# Mutating a minibinder against a glutathione transferase

The target was a glutathione transferase from *Acanthoscelides obtectus*.

Target sequence: MAPSYKVTYFDLNALGEPIRVLLSYGSLEFEDVRIKYKDWPDLKPKMPYGQLPILECDGKVAHQHIAICRYLAKKVKLTGKDDWEDLTIDATVETVNDLRIKVAQFYYEHDGTLRKKLQETLMNETIPYYIGKLEAQAKENGGYLALPKVNR

Starting binder, 63 residues: MATFDDLLDEAFAEPESDEQTRELLAKIRRWIRENPGISGDVKGLVLRIMAEESRPARLEREQ

Predicted starting complex, target first:
Amino acid sequence: MAPSYKVTYFDLNALGEPIRVLLSYGSLEFEDVRIKYKDWPDLKPKMPYGQLPILECDGKVAHQHIAICRYLAKKVKLTGKDDWEDLTIDATVETVNDLRIKVAQFYYEHDGTLRKKLQETLMNETIPYYIGKLEAQAKENGGYLALPKVNR
Amino acid sequence: MATFDDLLDEAFAEPESDEQTRELLAKIRRWIRENPGISGDVKGLVLRIMAEESRPARLEREQ
């Protein structure tokens, strides 16, 4: 009897798409629940930490998209070749998530003056810094970032 | 999968993109063009983040 998964996220790619791709790659049966933004205020209090995506299986609920993806990658055998490579992949994923959060801060800022300051920081400091660091990693790793193979 | 040009086209094709967002994306496009030594993996990652983070924020602002 195969486990049945349910992934809940908004009707867009972003943080939900890696989860859907991993489930599909492993031929794991799942329900793809897509929430409309108008319905989110009523649903948010019911989530473990008021955030999406979540993954459900056998009455258990998981949250945090990176943790969910790490779990599914192990399930479908897309982990690194050893513990150190797994650690390196995890660190790269967390680093990319740090950049994503800084970009999101700009997009979600409603105060025009602060938003312009965030824009300037992103362009002049944040993005050049992360590109430089990620490029150095890619050069040391044969031209590839240390990411799960499905996301490459 | 999406190419560099596909990600840029997606971001600039959004009719509700504000001027600050368009200015940021234009500066990133110019910077990438002027720095051809940056690997495709890094370029693609940055552009994917920029494109994919804009849509949730626009939907929230439109509510």

Every structure and effect described here was predicted by computation, and none was measured.

## D41H

The first mutant replaced Asp41 in the binder's third helix. The starting design could not be placed reliably on the target, so this residue had no assignable partners. Predicted affinity held steady, and the starting sequence remained the working design. His41 lay against the target's Leu145 and Arg152, to no evident benefit.

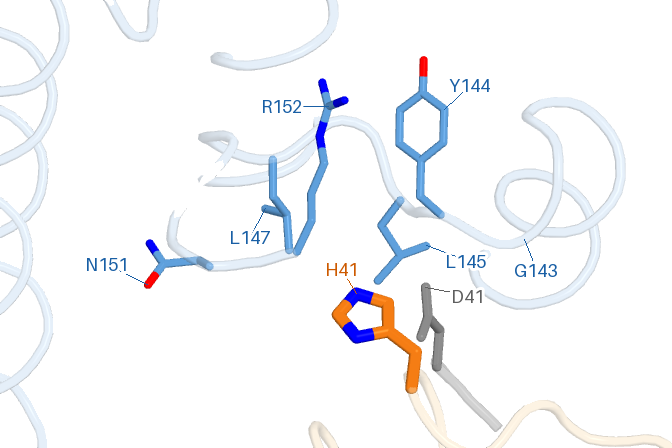
D41H near target Leu145 and Arg152, with the old side chain gray, the new one orange and target residues blue. Throughout, dashed lines are the polar contacts of just the one model drawn; the text follows the consensus of the predictions, so the two can differ.

## Q20E

Gln20, in the binder's second helix, likewise had no defined contacts. The calculation had no real preference between it and glutamate, and the mutation was left behind. Glu20 touched target Phe106, formed a salt bridge with Arg115 and made a backbone hydrogen bond with Gln119. Even a well-matched charge pair need not improve a design.

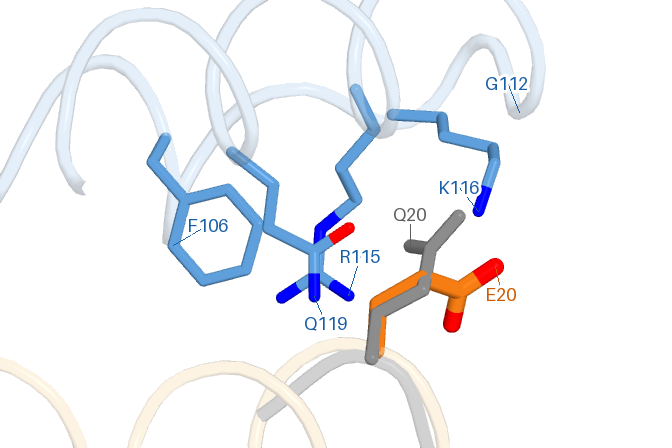
Q20E with target Phe106, Arg115 and Gln119.

## D41R

Here the binder's Asp41, still without known partners, became arginine. Predicted binding was essentially unchanged, so aspartate stayed. Arg41 only grazed the target's Arg152, a like charge that presumably had little to offer it.

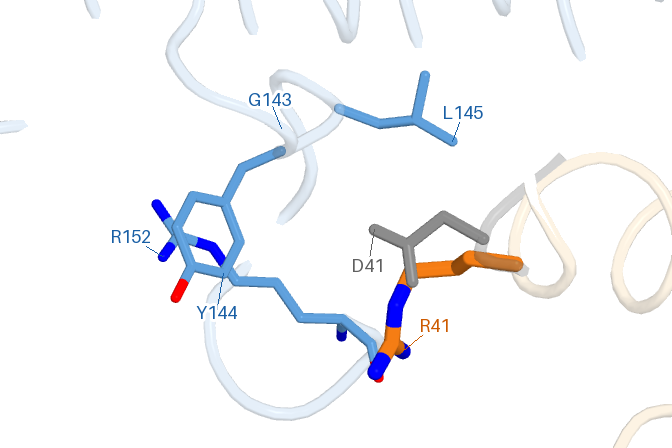
D41R with target Tyr144, Leu145 and Arg152.

## E53Q

This mutation removed the charge from Glu53, a third-helix binder residue with no established contacts. The mutant came out level in the prediction and was not kept. Its placement remained uncertain, leaving no contacts to interpret.

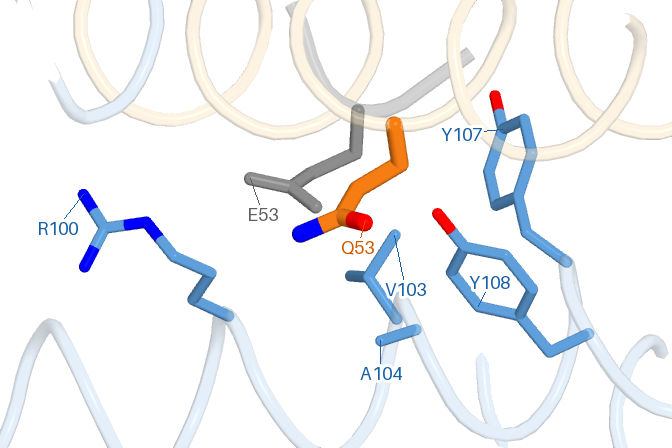
E53Q with target Arg100, Val103, Ala104 and Tyr107.

## E53L

The same unplaced Glu53 was changed to hydrophobic leucine. Predicted affinity fell, and glutamate was retained. Again no dependable binding mode emerged, although the contrast with glutamine suggested that a polar tip suited this position.

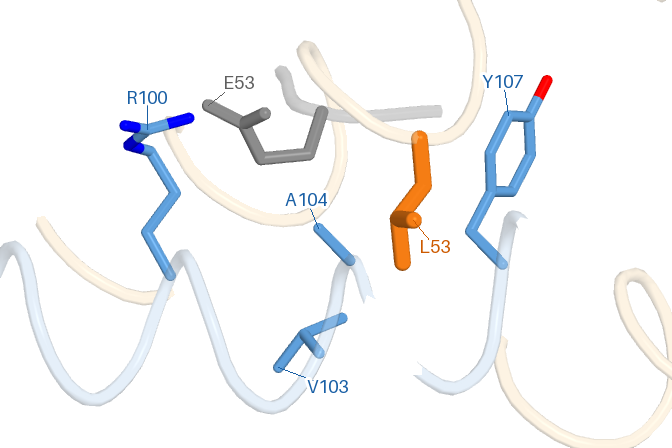
E53L with target Arg100, Val103, Ala104 and Tyr107.

## P56M

Pro56, whose contacts were also undefined, sat in the binder's third helix. Replacing it with methionine was predicted to strengthen binding, and this mutant became the working design. Met56 rested on Leu12 and Ala14 in a target loop. The flexible, nonpolar side chain probably suited that surface, and restoring the backbone NH that proline lacks may have steadied the helix.

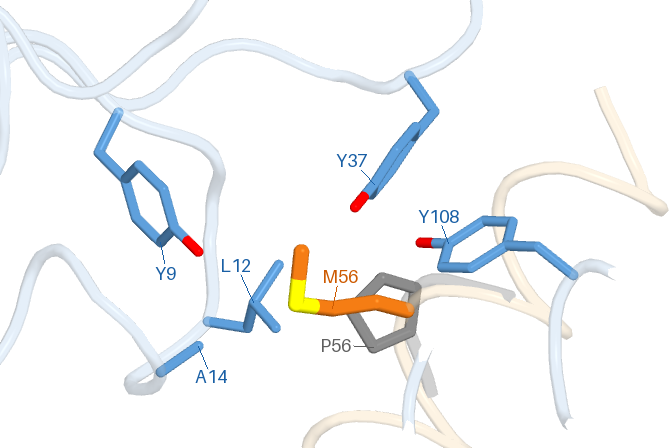
P56M with target Tyr9, Leu12, Ala14 and Tyr37.

## L45E

The binder's Leu45, on the third helix against target Val96, became glutamate. The calculation favored the change, and it was carried forward. Glu45 lay against target Leu147, while binder Asp41 gained contact with target Tyr144 and Leu145 and hydrogen-bonded to the latter's backbone. Binder Met50 lost target Ile127. Since the glutamate made no salt bridge, the benefit may have come from a resettling of the helix.

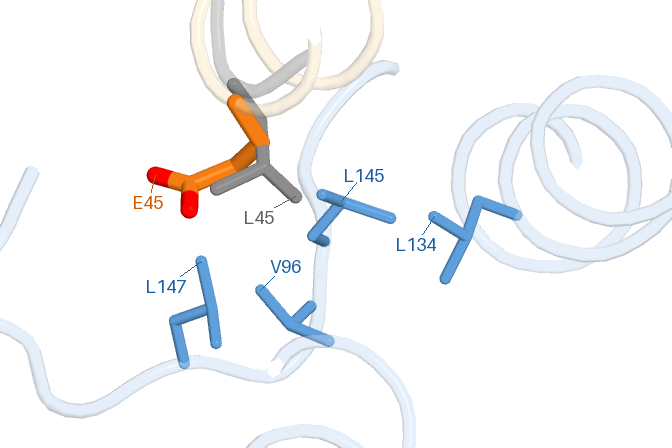
L45E with target Val96, Leu134, Leu145 and Leu147.

## I49M, E53N and M56I

Three residues of the binder's third helix changed together. Ile49 had packed against target Leu99, Arg100 and Val103, and Met56 against Ala14. Glu53 had touched target Arg100, Val103, Ala104 and Tyr107, with a salt bridge to the arginine.

Predicted affinity fell sharply, and all three mutations were dropped. The binder no longer docked convincingly. Altering so much of one helical face may have spoiled its fit, but no single mutation could be blamed.

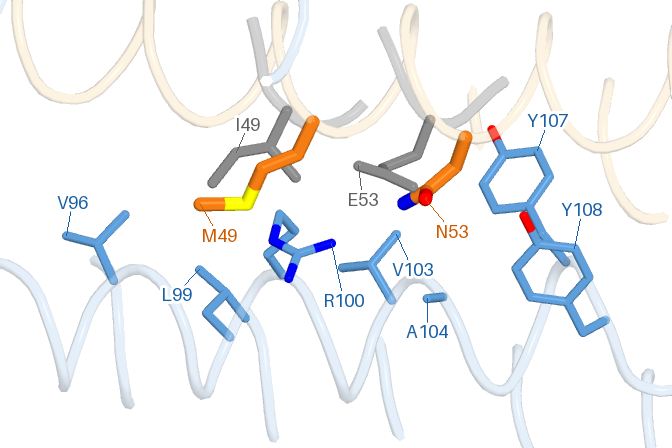
E53N and I49M with target Leu99, Arg100, Val103 and Tyr107.

## V42I

Val42, on the binder's third helix, sat among target Ile131, Leu134, Glu135 and Leu145. With isoleucine there, the mutant came out behind in the prediction and was set aside.

Ile42 kept all four partners. Elsewhere, binder Leu24 and Trp31 reached target Gln119 and Met123, but hydrogen bonds from binder Gln20 to target Arg115 and from binder Ser39 to target Glu135 disappeared. In this background, the extra carbon may have nudged the binder away from those polar partners.

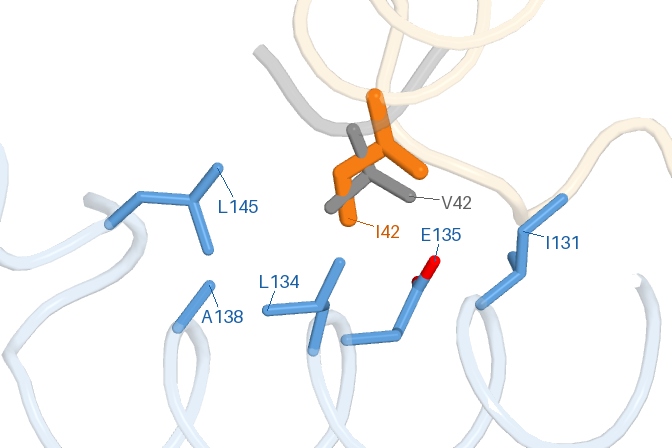
V42I with target Ile131, Leu134, Glu135 and Leu145.

## Q20E in the P56M/L45E background

The binder's Gln20 now touched target Phe106, Arg115 and Gln119, with a hydrogen bond to Arg115 and a backbone one with Gln119. Glutamate left predicted affinity about where it was and was not adopted. It kept Phe106 and Gln119 but lost Arg115, and binder Val42 slipped off target Glu135. The earlier salt bridge did not recur, suggesting that it was not a dependable anchor.

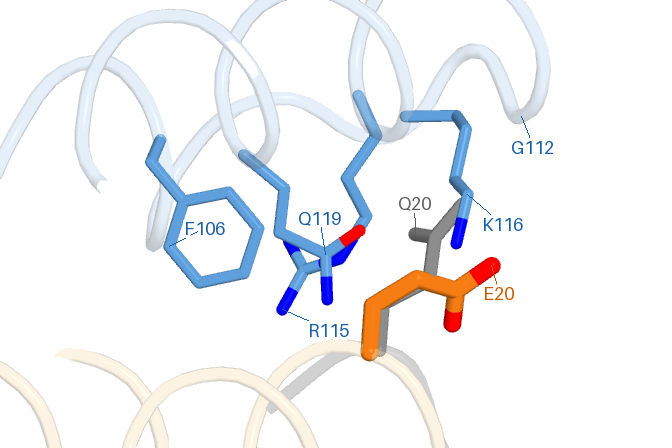
Q20E with target Phe106, Arg115 and Gln119.

## E14A

Glu14, in a binder loop, had no lasting contact with the target. Trimming it to alanine made no appreciable difference to the calculation, and the working design stood. Alanine found no partner either, which probably explains the indifference. Farther away, binder Met56 and Glu60 picked up target Phe10 and Tyr37, while Val42 lost target Glu135.

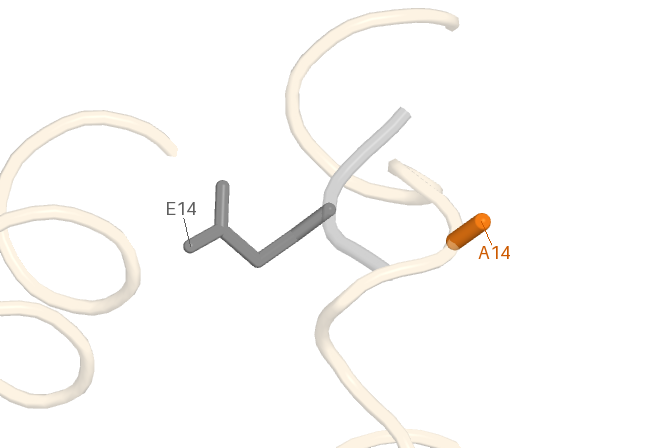
E14A, with the old binder laid onto the new pose and no target residue near enough to draw.

## D41E, V42L and M56V

In the working design, Asp41 touched target Tyr144 and Leu145 and hydrogen-bonded to the Leu145 backbone. Binder Val42 met target Ile131, Leu134, Glu135 and Leu145, and binder Met56 met Ala14. Mutating all three was predicted to weaken binding, so none was kept.

Glu41 held only Leu145, without the hydrogen bond. Leu42 kept the same neighbors, and Val56 touched target Leu12 instead of Ala14. The hydrogen bonds from binder Gln20 to Arg115 and Ser39 to Glu135 vanished, as they had with V42I. These polar losses may have outweighed new packing by binder Leu24 and Trp31.

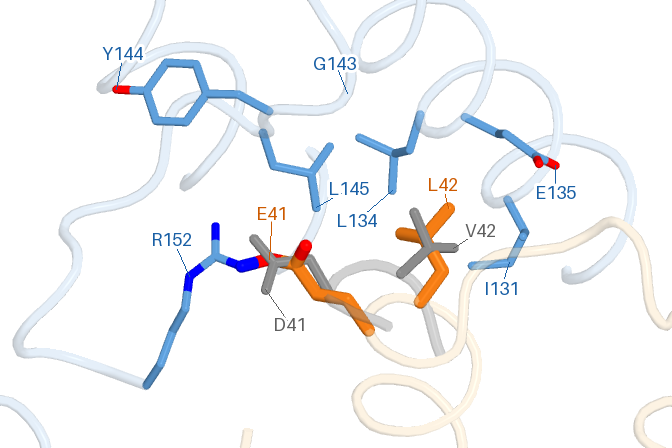
V42L and D41E with target Ile131, Glu135, Tyr144 and Leu145.

## L24I, E53R and A57F

The binder's Leu24, in the second helix, lay against target Phe106, Leu122 and Met123. On the third helix, Glu53 paired with target Arg100 beside Val103, Ala104 and Tyr107, while Ala57 touched target Tyr107 and Tyr108.

The calculation strongly disfavored this mutant, and it was discarded. No reliable complex was modelled. Arg53 could have been repelled by Arg100, and Phe57 could have crowded the tyrosines, but these effects could not be separated from each other or from L24I.

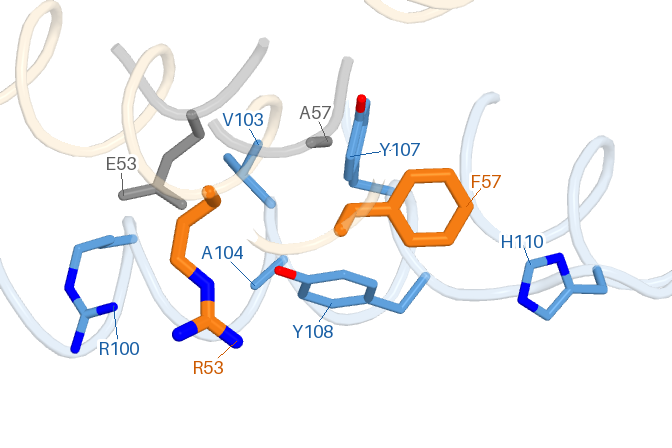
E53R and A57F with target Arg100, Tyr107 and Tyr108.

## I49Y

This mutant changed only the binder's Ile49, which packed against target Leu99, Arg100 and Val103. Predicted affinity dropped steeply, and isoleucine stayed. With tyrosine, the binder had no well-defined position on the target. A rigid ring with a polar tip was probably a poor match for a site that accommodated a compact aliphatic group.

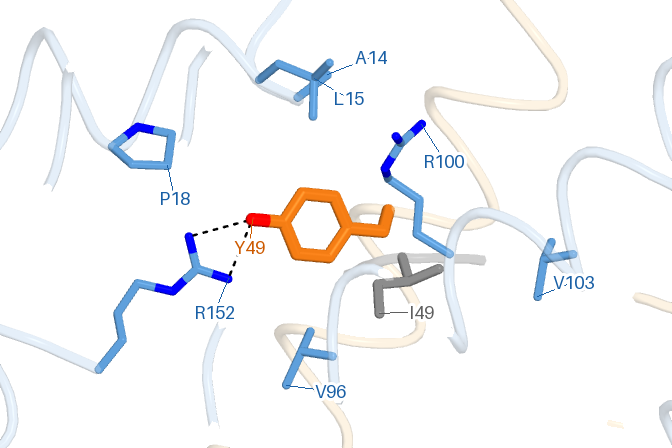
I49Y with target Val96, Arg100 and Val103.

## V46I, E53Y and S54T

On the binder's third helix, Val46 touched target Ile131, Ser54 touched target Tyr107, and Glu53 made its salt bridge with Arg100 alongside Val103, Ala104 and Tyr107. The triple mutant fell behind in the prediction and was not pursued.

Ile46 still met Ile131, Tyr53 added target Tyr108 to the glutamate's neighbors, and Thr54 hydrogen-bonded to Tyr107. Binder Glu52 took over the Arg100 salt bridge, and Glu60 reached target Tyr37. However, binder Ile38 lost target Ile131, Val42 lost Glu135, and Met50 lost a backbone hydrogen bond with Tyr107. The added bulk may have unseated the helix.

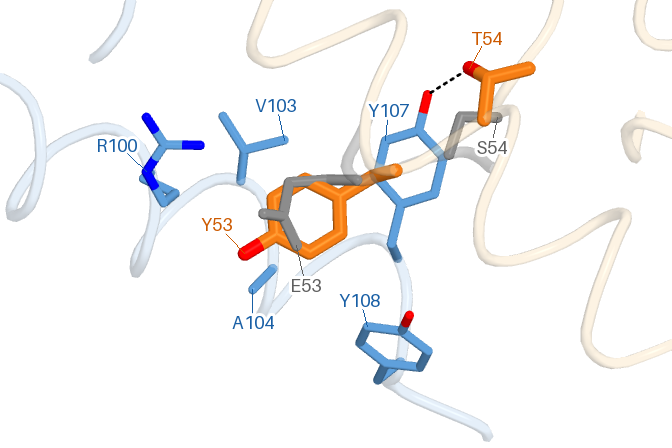
E53Y and S54T with target Arg100, Tyr107 and Tyr108.

## I49L, S54A and M56V

Before these mutations, binder Ile49 met target Leu99, Arg100 and Val103, Ser54 met Tyr107, and Met56 met Ala14. The combination was disfavored by the calculation, leaving the working design in place.

Leu49 and Ala54 kept their predecessors' partners, while Val56 moved to target Leu12, which binder Arg55 lost. Binder Met50 traded target Tyr107 for Ile127, and Glu45 gained target Val96 and Leu145. The contacts offered no clear explanation. Every mutant with a β-branched residue at 56 had lost ground, but always alongside other mutations.

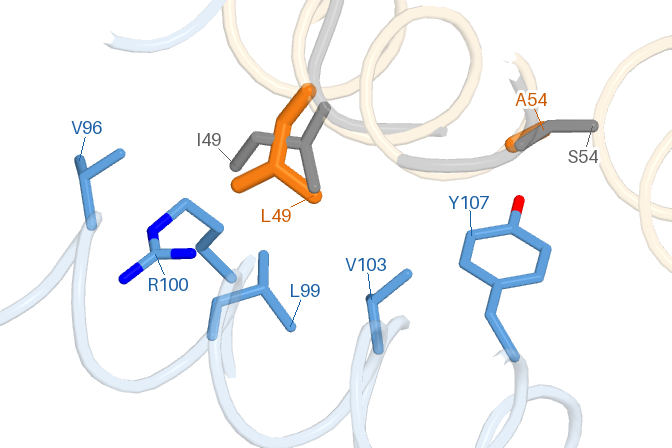
I49L and S54A with target Leu99, Arg100, Val103 and Tyr107.

## E14A, R22E and V42I

Neither Glu14 in the binder's loop nor Arg22 in its second helix had a steady target partner, while Val42 sat among target Ile131, Leu134, Glu135 and Leu145. With all three mutated, predicted affinity rose sharply, and this became the working design.

The binder shifted on the target. Ala14 now touched target Tyr107, Ile42 kept the valine's partners, and Glu22 made no lasting contact. The first helix gained contacts: Phe4 met target Ile131, Phe12 met Phe106, and Ala11 made a backbone hydrogen bond with Tyr107. Binder Asp18 and Gln20 let go of target Arg115, and Gln20 also left Phe106.

The new aromatic packing plausibly outweighed those losses. Alone, E14A had been neutral and V42I unfavorable, and R22E had not been tested separately, so the credit belonged to the combination.

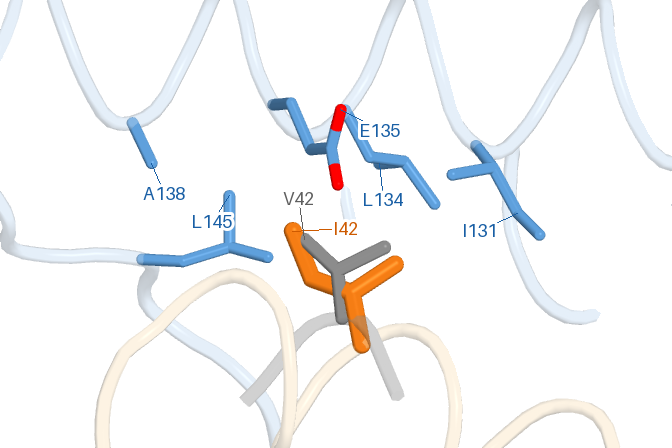
V42I with target Ile131, Leu134, Glu135 and Leu145.

## L8F

Leu8, in the binder's first helix, only brushed target Ile127. Phenylalanine was predicted to weaken binding greatly and was rejected. Phe8 made no stable target contact, and binder Phe4, Ala14 and Met50 lost target Ile131, Tyr107 and Ile127, respectively. The larger ring may have disturbed the binder's own packing, and with it the presentation of these residues.

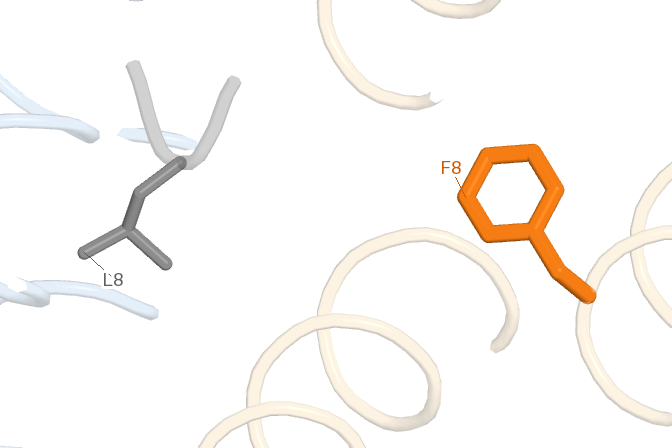
L8F, with the old binder laid onto the new pose and no target residue close enough to show.

## E53Q in the E14A/R22E/V42I background

The binder's Glu53 still touched target Arg100, Val103, Ala104 and Tyr107 and formed the salt bridge with Arg100. Predicted affinity was little changed by glutamine, and glutamate was kept. Gln53 lost the salt bridge but preserved all four neighbors, suggesting that side-chain shape and polarity mattered more than charge.

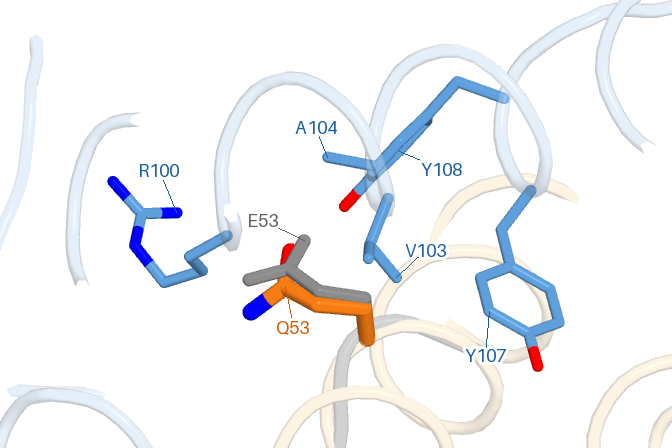
E53Q with target Arg100, Val103, Ala104 and Tyr107.

## The final design

The best design carried E14A, R22E, V42I, L45E and P56M. It came out far ahead of the start in the prediction, with a confidently modelled interface.

Final sequence: MATFDDLLDEAFAAPESDEQTEELLAKIRRWIRENPGISGDIKGEVLRIMAEESRMARLEREQ

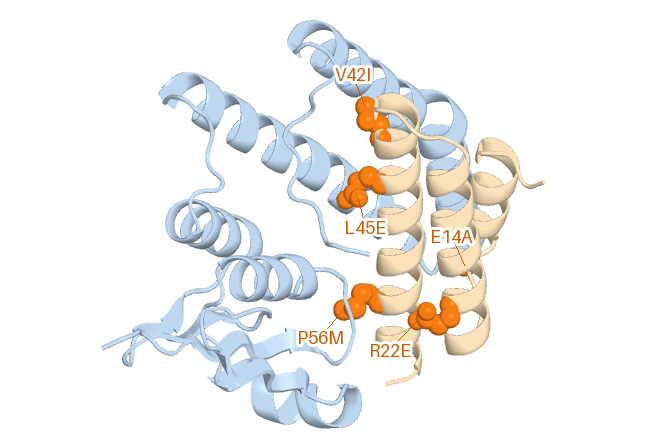
The final complex, with the target pale blue, the binder pale orange and side chains that differ from the start as orange spheres.

## What the target wants from a binder

The predictions favored a long helix laying aliphatic side chains across the target. Binder Ile38, Ile42 and Val46 covered the patch around target Ile127, Ile131, Leu134 and Leu145, with Ser39 hydrogen-bonding to target Glu135. Binder Ile49 and Met50 continued the strip over target Val103 and Tyr107. At 53, facing target Arg100, glutamate or glutamine served equally well. Small residues at 54 and 57 lay against target Tyr107, with Glu60 hydrogen-bonding to Tyr108. Methionine was preferred to proline at 56, beside target Leu12, and glutamate to leucine at 45.

The favored pose also used aromatics on the first helix: Phe4 on target Ile131, and Phe12 among target Phe106, Gln119, Leu122, Met123 and Ile127.

The calculations argued most clearly against phenylalanine at binder position 8, tyrosine at 49 and leucine at 53. Evidence against β-branching at 56, bulk at 57 or arginine at 53 came only from combined mutations. Charge changes at 20 and 41 brought no predicted gain, and isoleucine at 42 was favored only together with E14A and R22E.